# Substitutions in an antibody Fv against a bacterial metal-binding protein

The target is a bacterial metal-binding protein: MDFRRSLEMSLSREEFLRLLGAAVGPFVVAGDTVRRSGGDRNWSIRLVPLADRRMGAVVVPRHRVEILLEGCSEGEAAAFMERFHRGFLRGGG

The starting Fv, with its heavy chain (HC) and light chain (LC) each numbered sequentially, is: VH: EVQLVESGGGLVQPGGSLRLSCAASGFTSSNIFYHWVRQAPGKGLEWVASITTNGIMKSYADSVKGRFTISADTSKNTAYLQMNSLRAEDTAVYYCAREVRLSRDNSPDYWGQGTLVTVSS VL: DIQMTQSPSSLSASVGDRVTITCRASQSSSSRVAWYQQKPGKAPKLLIYSTDKLQSGVPSRFSGSRSGTDFTLTISSLQPEDFATYYCQQTGGPFFFPPTFGQGTKVEIK

Predicted starting complex, target first:
């Protein structure tokens, strides 16, 4: 089955990629798209930049993050999304 | 004791704006998500938006996308809902709700009392 | 989007009755359901999460179950404090979105 999720994420592309690798493992970058490395292509993520948000002296980069999981079970999709969420949470419990 | 307190509701004309706040206190474990859920008079519950407590991940219902903005201030344990371009169909009690464990699967276990938003000419 | 169709829209029952409320998902894809109780003028209260898991502090007379796309809330012996409106919510974990609600079931005193 194919699973799709669209999120807005308030972080830079560089920080997104750094955290993504730790969360869900190695990937390759092709333009605006990030795909699983290692032969199995059961997930991909497209990053679409959005207008930055300025908070006083702080610039807040923003992206629309479009996640696609192809040809996977519900259990595999749930496990991926759980790892994804945990990788981008600070001080989770 | 765990509390969520919504504020900022009121009467506004169509096309107007309001900002709702949800102040959280008394949580002893990591909090994962804030949710906004609304209920029109005499109607059922409708999910509106969600945000992680660190402010990084946000999601919106299609009915509010582009008009509403959810945000969080981790230092104040507060979530916000900025509502712009308000329409009559946005009239509802707006509940803030909170999910403290990822295993709740977007089913919040703590709810505030709600704040009424009325959009009327 | 997954639509959740709740039935019945209302029911009348007596204290001690077994009450069953059904919520049907519009798709057979795997989903999980939460159940809420709401009394007039109050916020919803979580009863059941992940289809069949009882929330802390909720009496054991409440239970949830699934058969295919049908999800059921059961109250084994209705108590006076159980007269309320009940909502299901499709949660489906992190990959199901949006987390839509059923239209509600009002449980009234007969």
């Amino acid at each position: 089955m194919d699973f799709r999720r669209s999120l807005e994420m308030s972080l830079s592309r560089e920080e997104f990629l750094r955290l993504l690798g730790a969360a869900v493992g190695p990937f390759v970058v092709a333009g605006d798209t990030v795909r699983r490395s290692g032969g199995d292509r059961n997930w991909s993520i497209r990053l679409v930049p959005l207008a930055d948000r300025r908070m006083g002296a702080v610039v807040v980069p923003r992206h629309r993050v479009e996640i696609l999981l192809e040809g996977c079970s519900e259990g595999e999709a749930a496990a991926f999304m759980e790892r994804f969420h945990r990788g981008f949470l600070r001080g989770g419990g | 004791e765990v509390q969520l307190v919504e504020s900022g509701g009121g009467l506004v004309q169509p096309g107007g704006s309001l900002r709702l706040s949800c102040a959280a206190s008394g949580f002893t474990s990591s909090n994962i998500f804030y949710h906004w859920v609304r209920q029109a008079p005499g109607k059922g519950l409708e999910w509106v938006a969600s945000i992680t407590t660190n402010g990084i991940m946000k999601s919106y219902a299609d009915s509010v996308k582009g008009r509403f903005t959810i945000s969080a201030d981790t230092s104040k344990n507060t979530a916000y809902l900025q509502m712009n371009s308000l329409r009559a169909e946005d009239t509802a009690v707006y509940y803030c709700a909170r999910e403290v464990r990822l295993s709740r699967d977007n089913s919040p276990d703590y709810w505030g009392q709600g704040t009424l938003v009325t959009v009327s000419s | 989007d997954i639509q959740m169709t709740q039935s019945p829209s209302s029911l009348s029952a007596s204290v001690g009755d077994r009450v069953t409320i059904t919520c049907r998902a519009s798709q057979s894809s795997s989903s999980r359901v939460a159940w809420y109780q709401q009394k007039p003028g109050k916020a919803p209260k979580l009863l059941i999460y992940s289809t069949d898991k009882l929330q802390s502090g909720v009496p054991s007379r409440f239970s949830g179950s699934r058969s295919g796309t049908d999800f059921t809330l059961t109250i084994s012996s209705l108590q006076p404090e159980d007269f309320a409106t009940y909502y299901c919510q499709q949660t489906g974990g992190p990959f199901f979105f949006p987390p839509t609600f059923g239209q509600g079931t009002k449980v009234e005193i007969k």

Every structure and binding outcome here comes from computational prediction rather than measurement.

1. If HC N54H is made, would you expect a stronger or weaker binder? Much weaker, by prediction. HC Asn54, in CDR-H2, hydrogen-bonds to the backbone of target Phe88. With histidine there, the antibody cannot be placed reliably on the target. The ring can also donate a hydrogen bond, but it probably lacks the fit of the smaller amide. The starting design remains the baseline.

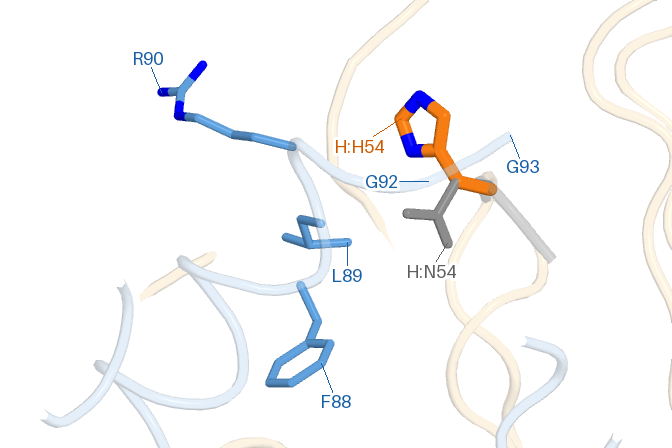
HC N54H, with the old side chain in gray, the new one in orange, and target Phe88, Leu89, Arg90, Gly92 and Gly93 in blue. Each close-up shows one of several predicted models, with close polar atoms joined by dashes; the discussion ignores those that don't recur across predictions.

2. Does HC I32T strengthen predicted binding? No, it stays about the same. HC Ile32, in CDR-H1, rests against target Leu89, which the smaller, more polar threonine only grazes. This hydrophobic contact appears to contribute little on its own, and the substitution is not kept.

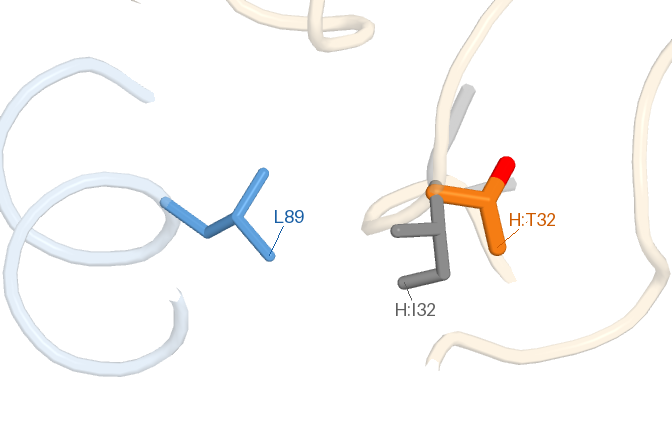
HC I32T beside target Leu89.

3. Should HC I56M + K58R be considered a gain-of-binding variant? No, it is predicted to lose binding. In CDR-H2, HC Ile56 and Lys58 pair their backbones with target Ser10 and Glu8, respectively, and the isoleucine lies against target Met9 and Leu11. The variant has no dependable binding arrangement. Flexible methionine may support the pairing less well, and arginine retains a positive charge near target Arg53, but their effects cannot be separated.

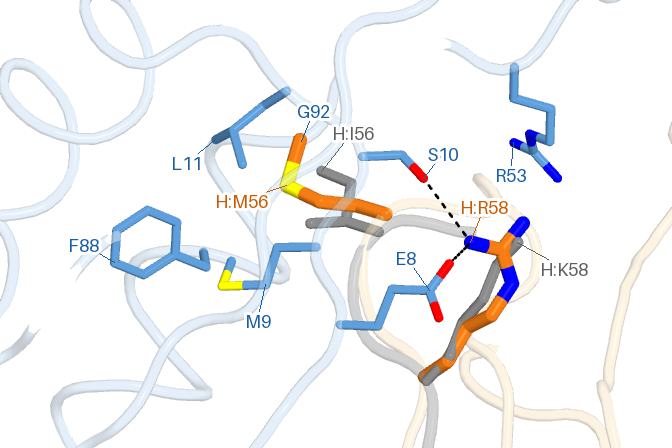
HC I56M + K58R with target Glu8, Met9, Ser10, Leu11 and Arg53.

4. How does predicted affinity change with HC N54S + LC R32I? It falls sharply, and the placement of the antibody becomes uncertain. Serine may be too short to reproduce the bond from HC Asn54 to the backbone of target Phe88. LC Arg32, in CDR-L1, has no consistent target contact in the baseline, although its replacement could still contribute to the loss.

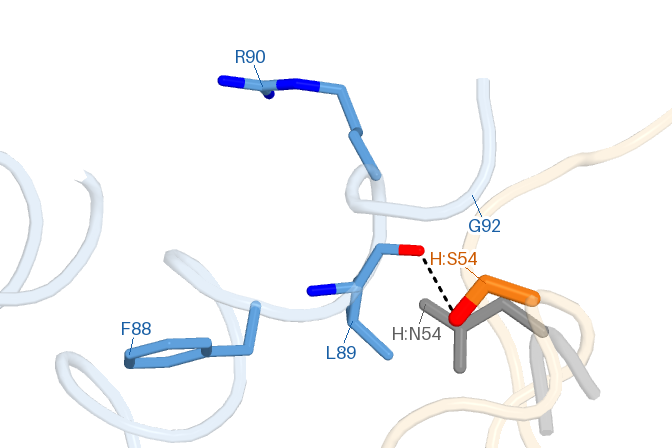
HC N54S with target Phe88, Leu89, Arg90 and Gly92.

5. Would HC L102R make a stronger or weaker binder? Neither; predicted binding is comparable to before. HC Leu102, in CDR-H3, lies against Glu82, His85 and Arg86 on a target helix, while arginine finds no lasting partner. Nearby HC Arg104 gains a salt bridge to target Glu82, and LC Ser30 stops leaning on target Glu74. These changes may offset one another, and the baseline stays.

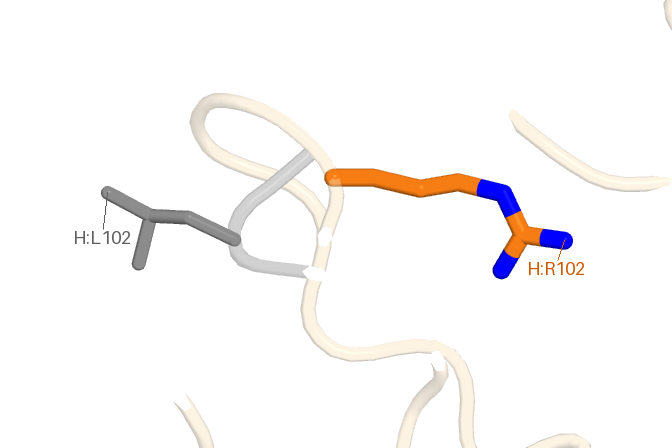
HC L102R, with the old binder laid onto the new pose and no target residue close enough to draw.

6. Does HC L102A strengthen binding to the target? No, modelled binding is about the same. Alanine gives up the leucine's contacts with the target helix, while HC Lys58 picks up a hydrogen bond to target Ser10. Since both a long charged residue and a small nonpolar one are tolerated, the leucine seems dispensable in this baseline, though it is retained.

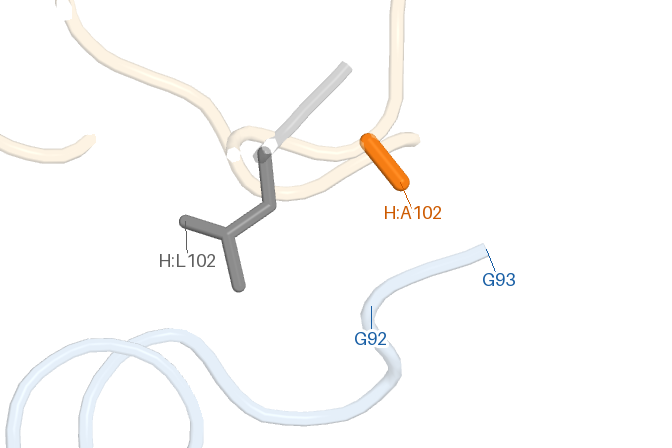
HC L102A with target Gly92 and Gly93, the old binder laid onto the new pose.

7. Is HC N54Q a gain-of-binding variant? No, it suffers a large predicted loss. Glutamine keeps the amide that HC Asn54 offers to the backbone of target Phe88, but carries it one carbon farther out, and no convincing complex emerges. This suggests that the group's reach matters as well as its chemistry.

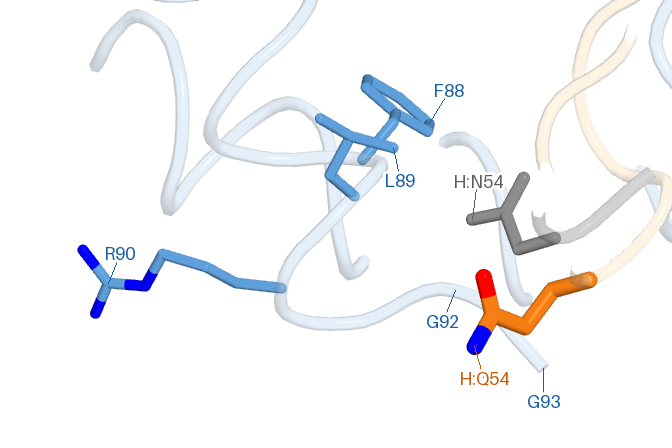
HC N54Q with target Phe88, Leu89, Arg90, Gly92 and Gly93.

8. What happens to predicted affinity with HC N54W? It falls steeply. A bulky indole replaces the small amide bonded to target Phe88, and the binding arrangement is again unresolved. Crowding is plausible, but histidine and glutamine also fare badly, so the broader inference is that this site favors asparagine's particular size and geometry.

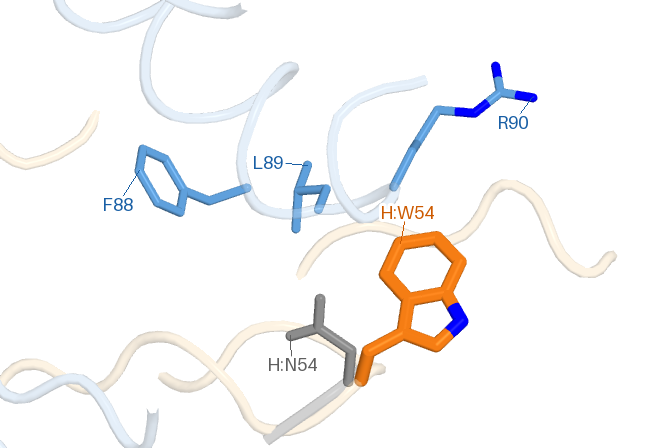
HC N54W with target Phe88, Leu89 and Arg90.

9. If LC P94R is made, is the binder stronger or weaker? Neither; the prediction is comparable to the baseline. LC Pro94, in CDR-L3, sits against target Met81, whereas arginine forms a salt bridge with target Glu82. LC Phe95 takes up contact with target Met81, and LC Ser30 loses its packing against target Glu74. The exchange appears roughly even and is not carried forward.

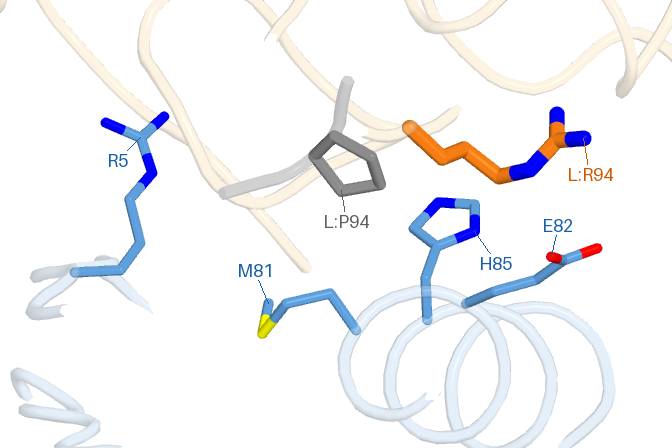
LC P94R with target Arg5, Met81, Glu82 and His85.

10. Does HC G55Y strengthen binding? No, predicted binding gets much weaker. HC Gly55 only brushes target Ser10, yet with tyrosine the antibody finds no reliable position. So slight a contact does not explain the loss. Glycine may permit a backbone turn that CDR-H2 needs, or there may be no room for a ring.

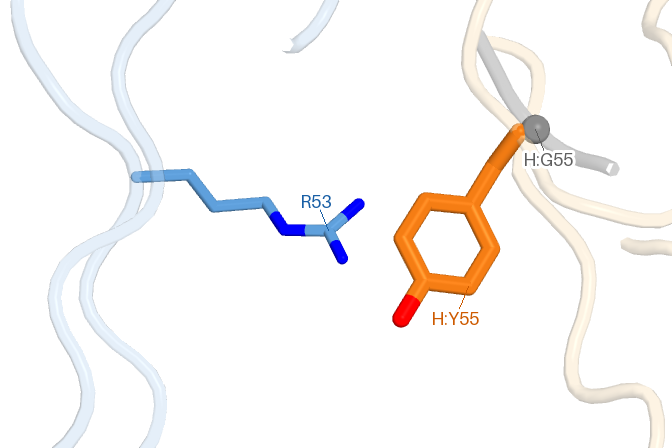
HC G55Y with target Arg53.

11. Should HC M57R + LC F97L count as a gain-of-binding variant? No, the computed loss is large. HC Met57 nestles among target Leu7, Met9, Phe84, His85 and Phe88, a mostly hydrophobic pocket between strand and helix, while LC Phe97 just skims target Arg5. The variant yields no trustworthy complex. Putting a charge in that pocket is the likelier cause, although neither substitution is tested alone.

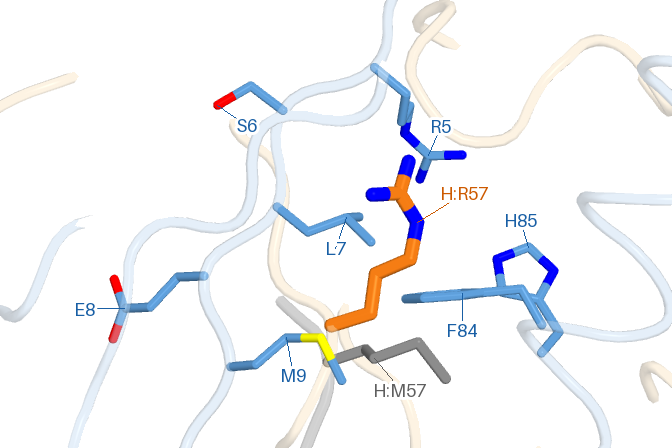
HC M57R laid onto the earlier design's pose, with target residues including Leu7, Met9, Phe84 and His85.

12. How does predicted affinity respond to LC G92F + G93L? It rises. Neither CDR-L3 glycine holds a consistent target contact, but LC Phe92 now meets target Glu82, and LC Leu93 covers target Met81, Glu82 and His85. The antibody shifts, bringing LC Phe95 onto target His85 and LC Phe96 onto target Ile67 and Phe84. HC Ile32, Met57 and Leu102 lose contact with target Leu89, Phe84 and Arg86, respectively. Added coverage of the helix probably outweighs those losses. The pair shares the credit and enters the baseline.

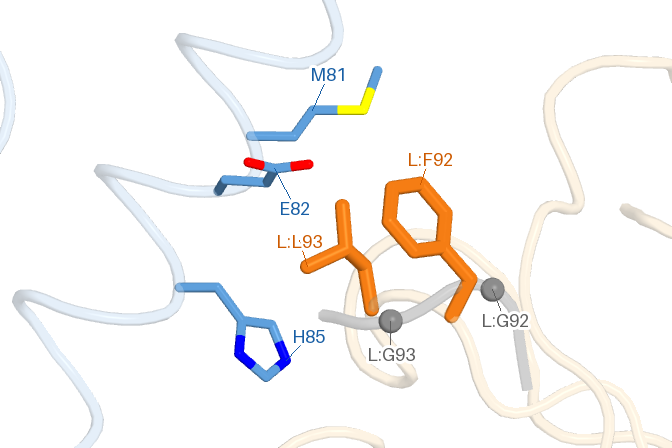
LC G92F + G93L with target Met81, Glu82 and His85, the old binder laid onto the new pose.

13. Would you call HC M57F + LC L93I a stronger or weaker binder? Much weaker, by prediction. HC Phe57 touches target Leu7, Met9, Phe84, His85 and Phe88, where the baseline methionine meets target Met9, Phe88 and Leu89. LC Ile93, however, hardly reaches target Met81 and loses the leucine's other helix contacts. The antibody moves, and LC Phe92, Phe96 and Phe97 part from target Glu82, Phe84 and Phe3, respectively. Either the rigid ring or isoleucine's branching near the backbone could be unseating the light chain.

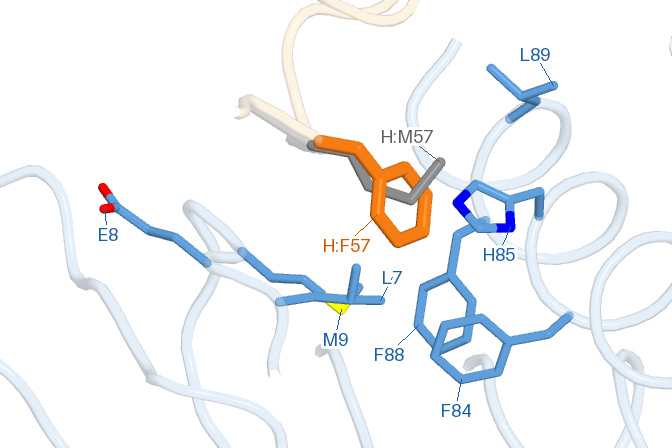
HC M57F with target residues including Leu7, Met9, Phe84, His85, Phe88 and Leu89.

14. Does LC F97I strengthen binding? Yes, it is predicted to. LC Phe97, in CDR-L3, now lies against target Phe3 and Met81, while isoleucine makes no persistent contact. Elsewhere, HC Ile32, Met57 and Leu102 regain target Leu89, Leu7 and Arg86, respectively, although HC Asn54 loses a bond to the backbone of target Leu89 and HC Lys58 loses its backbone pairing with target Glu8. The local contacts do not explain the gain, but a smaller residue may let the other loops settle better. The substitution joins the baseline.

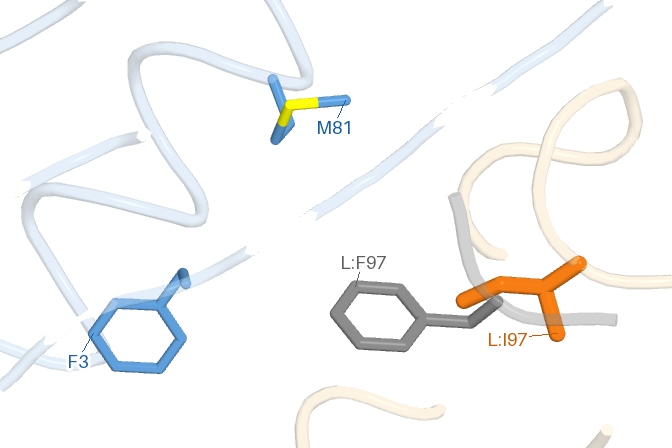
LC F97I with target Phe3 and Met81.

15. Should HC K58L be considered a gain-of-binding variant? Yes, it gains predicted binding. HC Lys58 puts a positive charge near target Arg53. Neutral leucine lies against target Glu8 and restores the backbone pairing with it, plausibly helped by the relief of charge repulsion. HC Asn54 regains its bond to target Leu89, HC Met57 reaches target Phe84, and LC Ser29 forms a backbone hydrogen bond to target Glu74. In exchange, target Glu82 loses a salt bridge with LC Arg32 and contact with LC Phe92, and LC Pro94 leaves target His85. This variant becomes the baseline.

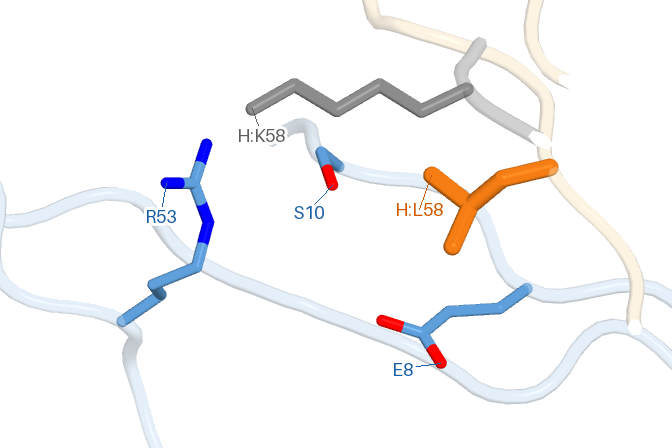
HC K58L with target Glu8, Ser10 and Arg53.

16. What does LC L93Y do to predicted affinity? It falls. Tyrosine touches target Met81, Glu82 and His85 just as leucine does, but neighboring contacts suffer. LC Ser29 and Phe95 lose their backbone hydrogen bonds to target Glu74 and His85, respectively, and LC Phe96 leaves target Ala78. The larger ring may push the surrounding loops out of place, so leucine stays.

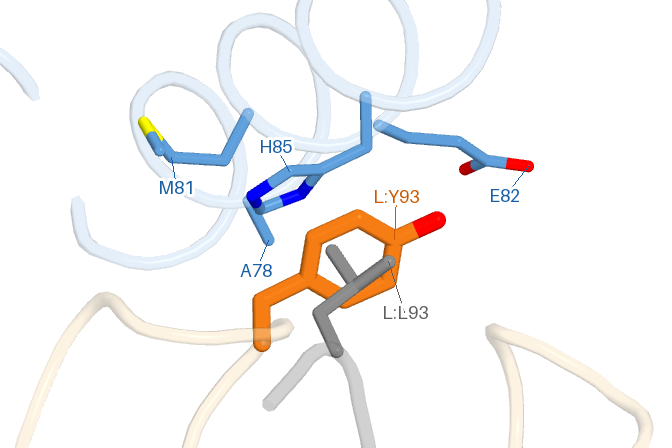
LC L93Y with target Ala78, Met81, Glu82 and His85.

17. With HC I56T + S103Q, would you expect a stronger or weaker binder? The prediction is far weaker. HC Thr56 keeps the backbone pairing with target Ser10 and the contact with target Leu11, but trades packing against target Phe88 and Gly92 for a hydrogen bond to the Phe88 backbone. HC Gln103, in CDR-H3, loses serine's contact with target Glu82 and hydrogen bond to target Arg86. The contacts that HC Asn54, HC Met57 and LC Ser29 gain in variant 15 disappear too. New light-chain contacts, including a salt bridge from LC Arg32 to target Glu82, apparently cannot compensate. Either substitution could be responsible, and neither is kept.

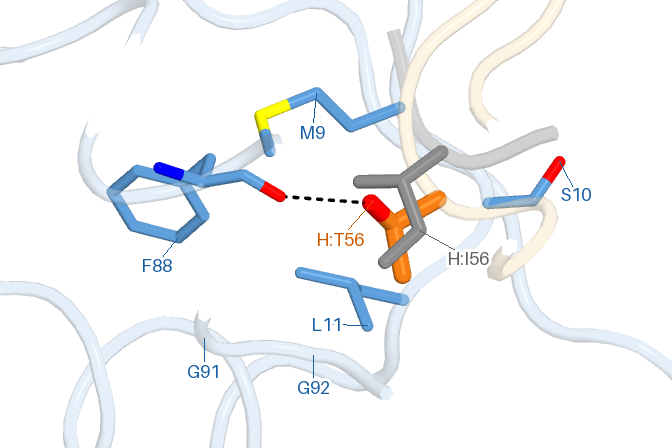
HC I56T with target Met9, Ser10, Leu11, Phe88, Gly91 and Gly92.

18. Does LC L93D + F96T strengthen binding? No, computed binding gets much weaker. LC Asp93 hydrogen-bonds to target His85 but abandons target Met81 and Glu82, whose negative charge may repel it. LC Phe96 spans target Phe3, Arg5, Ala77, Ala78 and Met81, whereas threonine reaches only target Arg5 and Leu7. LC Phe95 also lets go of target His85, and HC Met57 of target Phe84. Lost hydrophobic coverage is a likely cause, though it cannot be divided between the substitutions. The baseline stands.

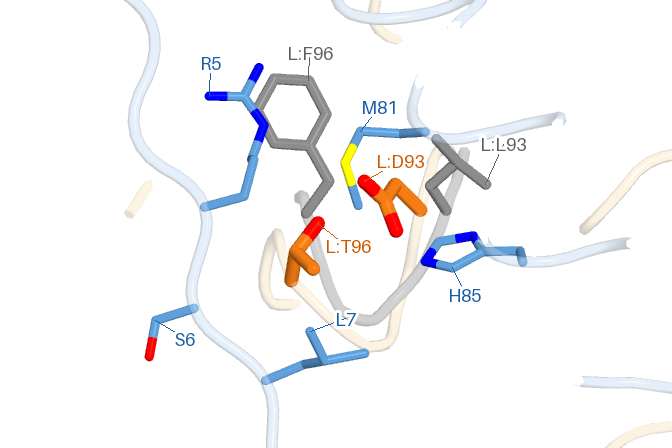
LC L93D + F96T with target Arg5, Ser6, Leu7, Met81 and His85, the old binder laid onto the new pose.

The best design overall is variant 15, which carries HC K58L and LC G92F + G93L + F97I. Its interface is modelled with confidence, and its predicted binding is far better than that of the starting design.

Its sequence is: VH: EVQLVESGGGLVQPGGSLRLSCAASGFTSSNIFYHWVRQAPGKGLEWVASITTNGIMLSYADSVKGRFTISADTSKNTAYLQMNSLRAEDTAVYYCAREVRLSRDNSPDYWGQGTLVTVSS VL: DIQMTQSPSSLSASVGDRVTITCRASQSSSSRVAWYQQKPGKAPKLLIYSTDKLQSGVPSRFSGSRSGTDFTLTISSLQPEDFATYYCQQTFLPFFIPPTFGQGTKVEIK

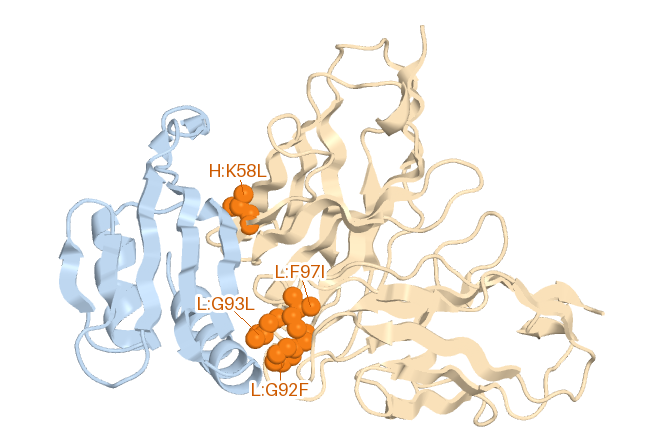
The whole final complex, with the target in pale blue, the binder in pale orange and the side chains that differ from the start as orange spheres.

Against this target, the predictions favor a closely fitted CDR-H2. HC Asn54 offers a short amide to the backbone of target Phe88, Leu89 and Gly91, with glycine favored beside it at HC 55. HC Ile56 and Leu58 pair their backbones with target Ser10 and Glu8, and leucine is preferred to lysine near target Arg53. Between them, flexible, nonpolar HC Met57 fills the pocket between the target's strand and helix.

In CDR-L3, the predictions favor hydrophobic side chains of suitable shape. LC Leu93, introduced together with Phe92, covers target Met81, Glu82 and His85. Aromatic LC Phe95 and Phe96 bridge the target's strand and helix, while isoleucine does better than phenylalanine at LC 97. HC 32, HC 102 and LC 94 tolerate the replacements tried, at least in the starting design.

The predictions argue against replacing HC Asn54 and against tyrosine at HC 55 or LC 93. Less certainly, because the evidence comes from paired substitutions, they also discourage a charge or a ring at HC 57, changes to HC Ile56 or Ser103, isoleucine at LC 93, and small polar residues at LC 93 and 96.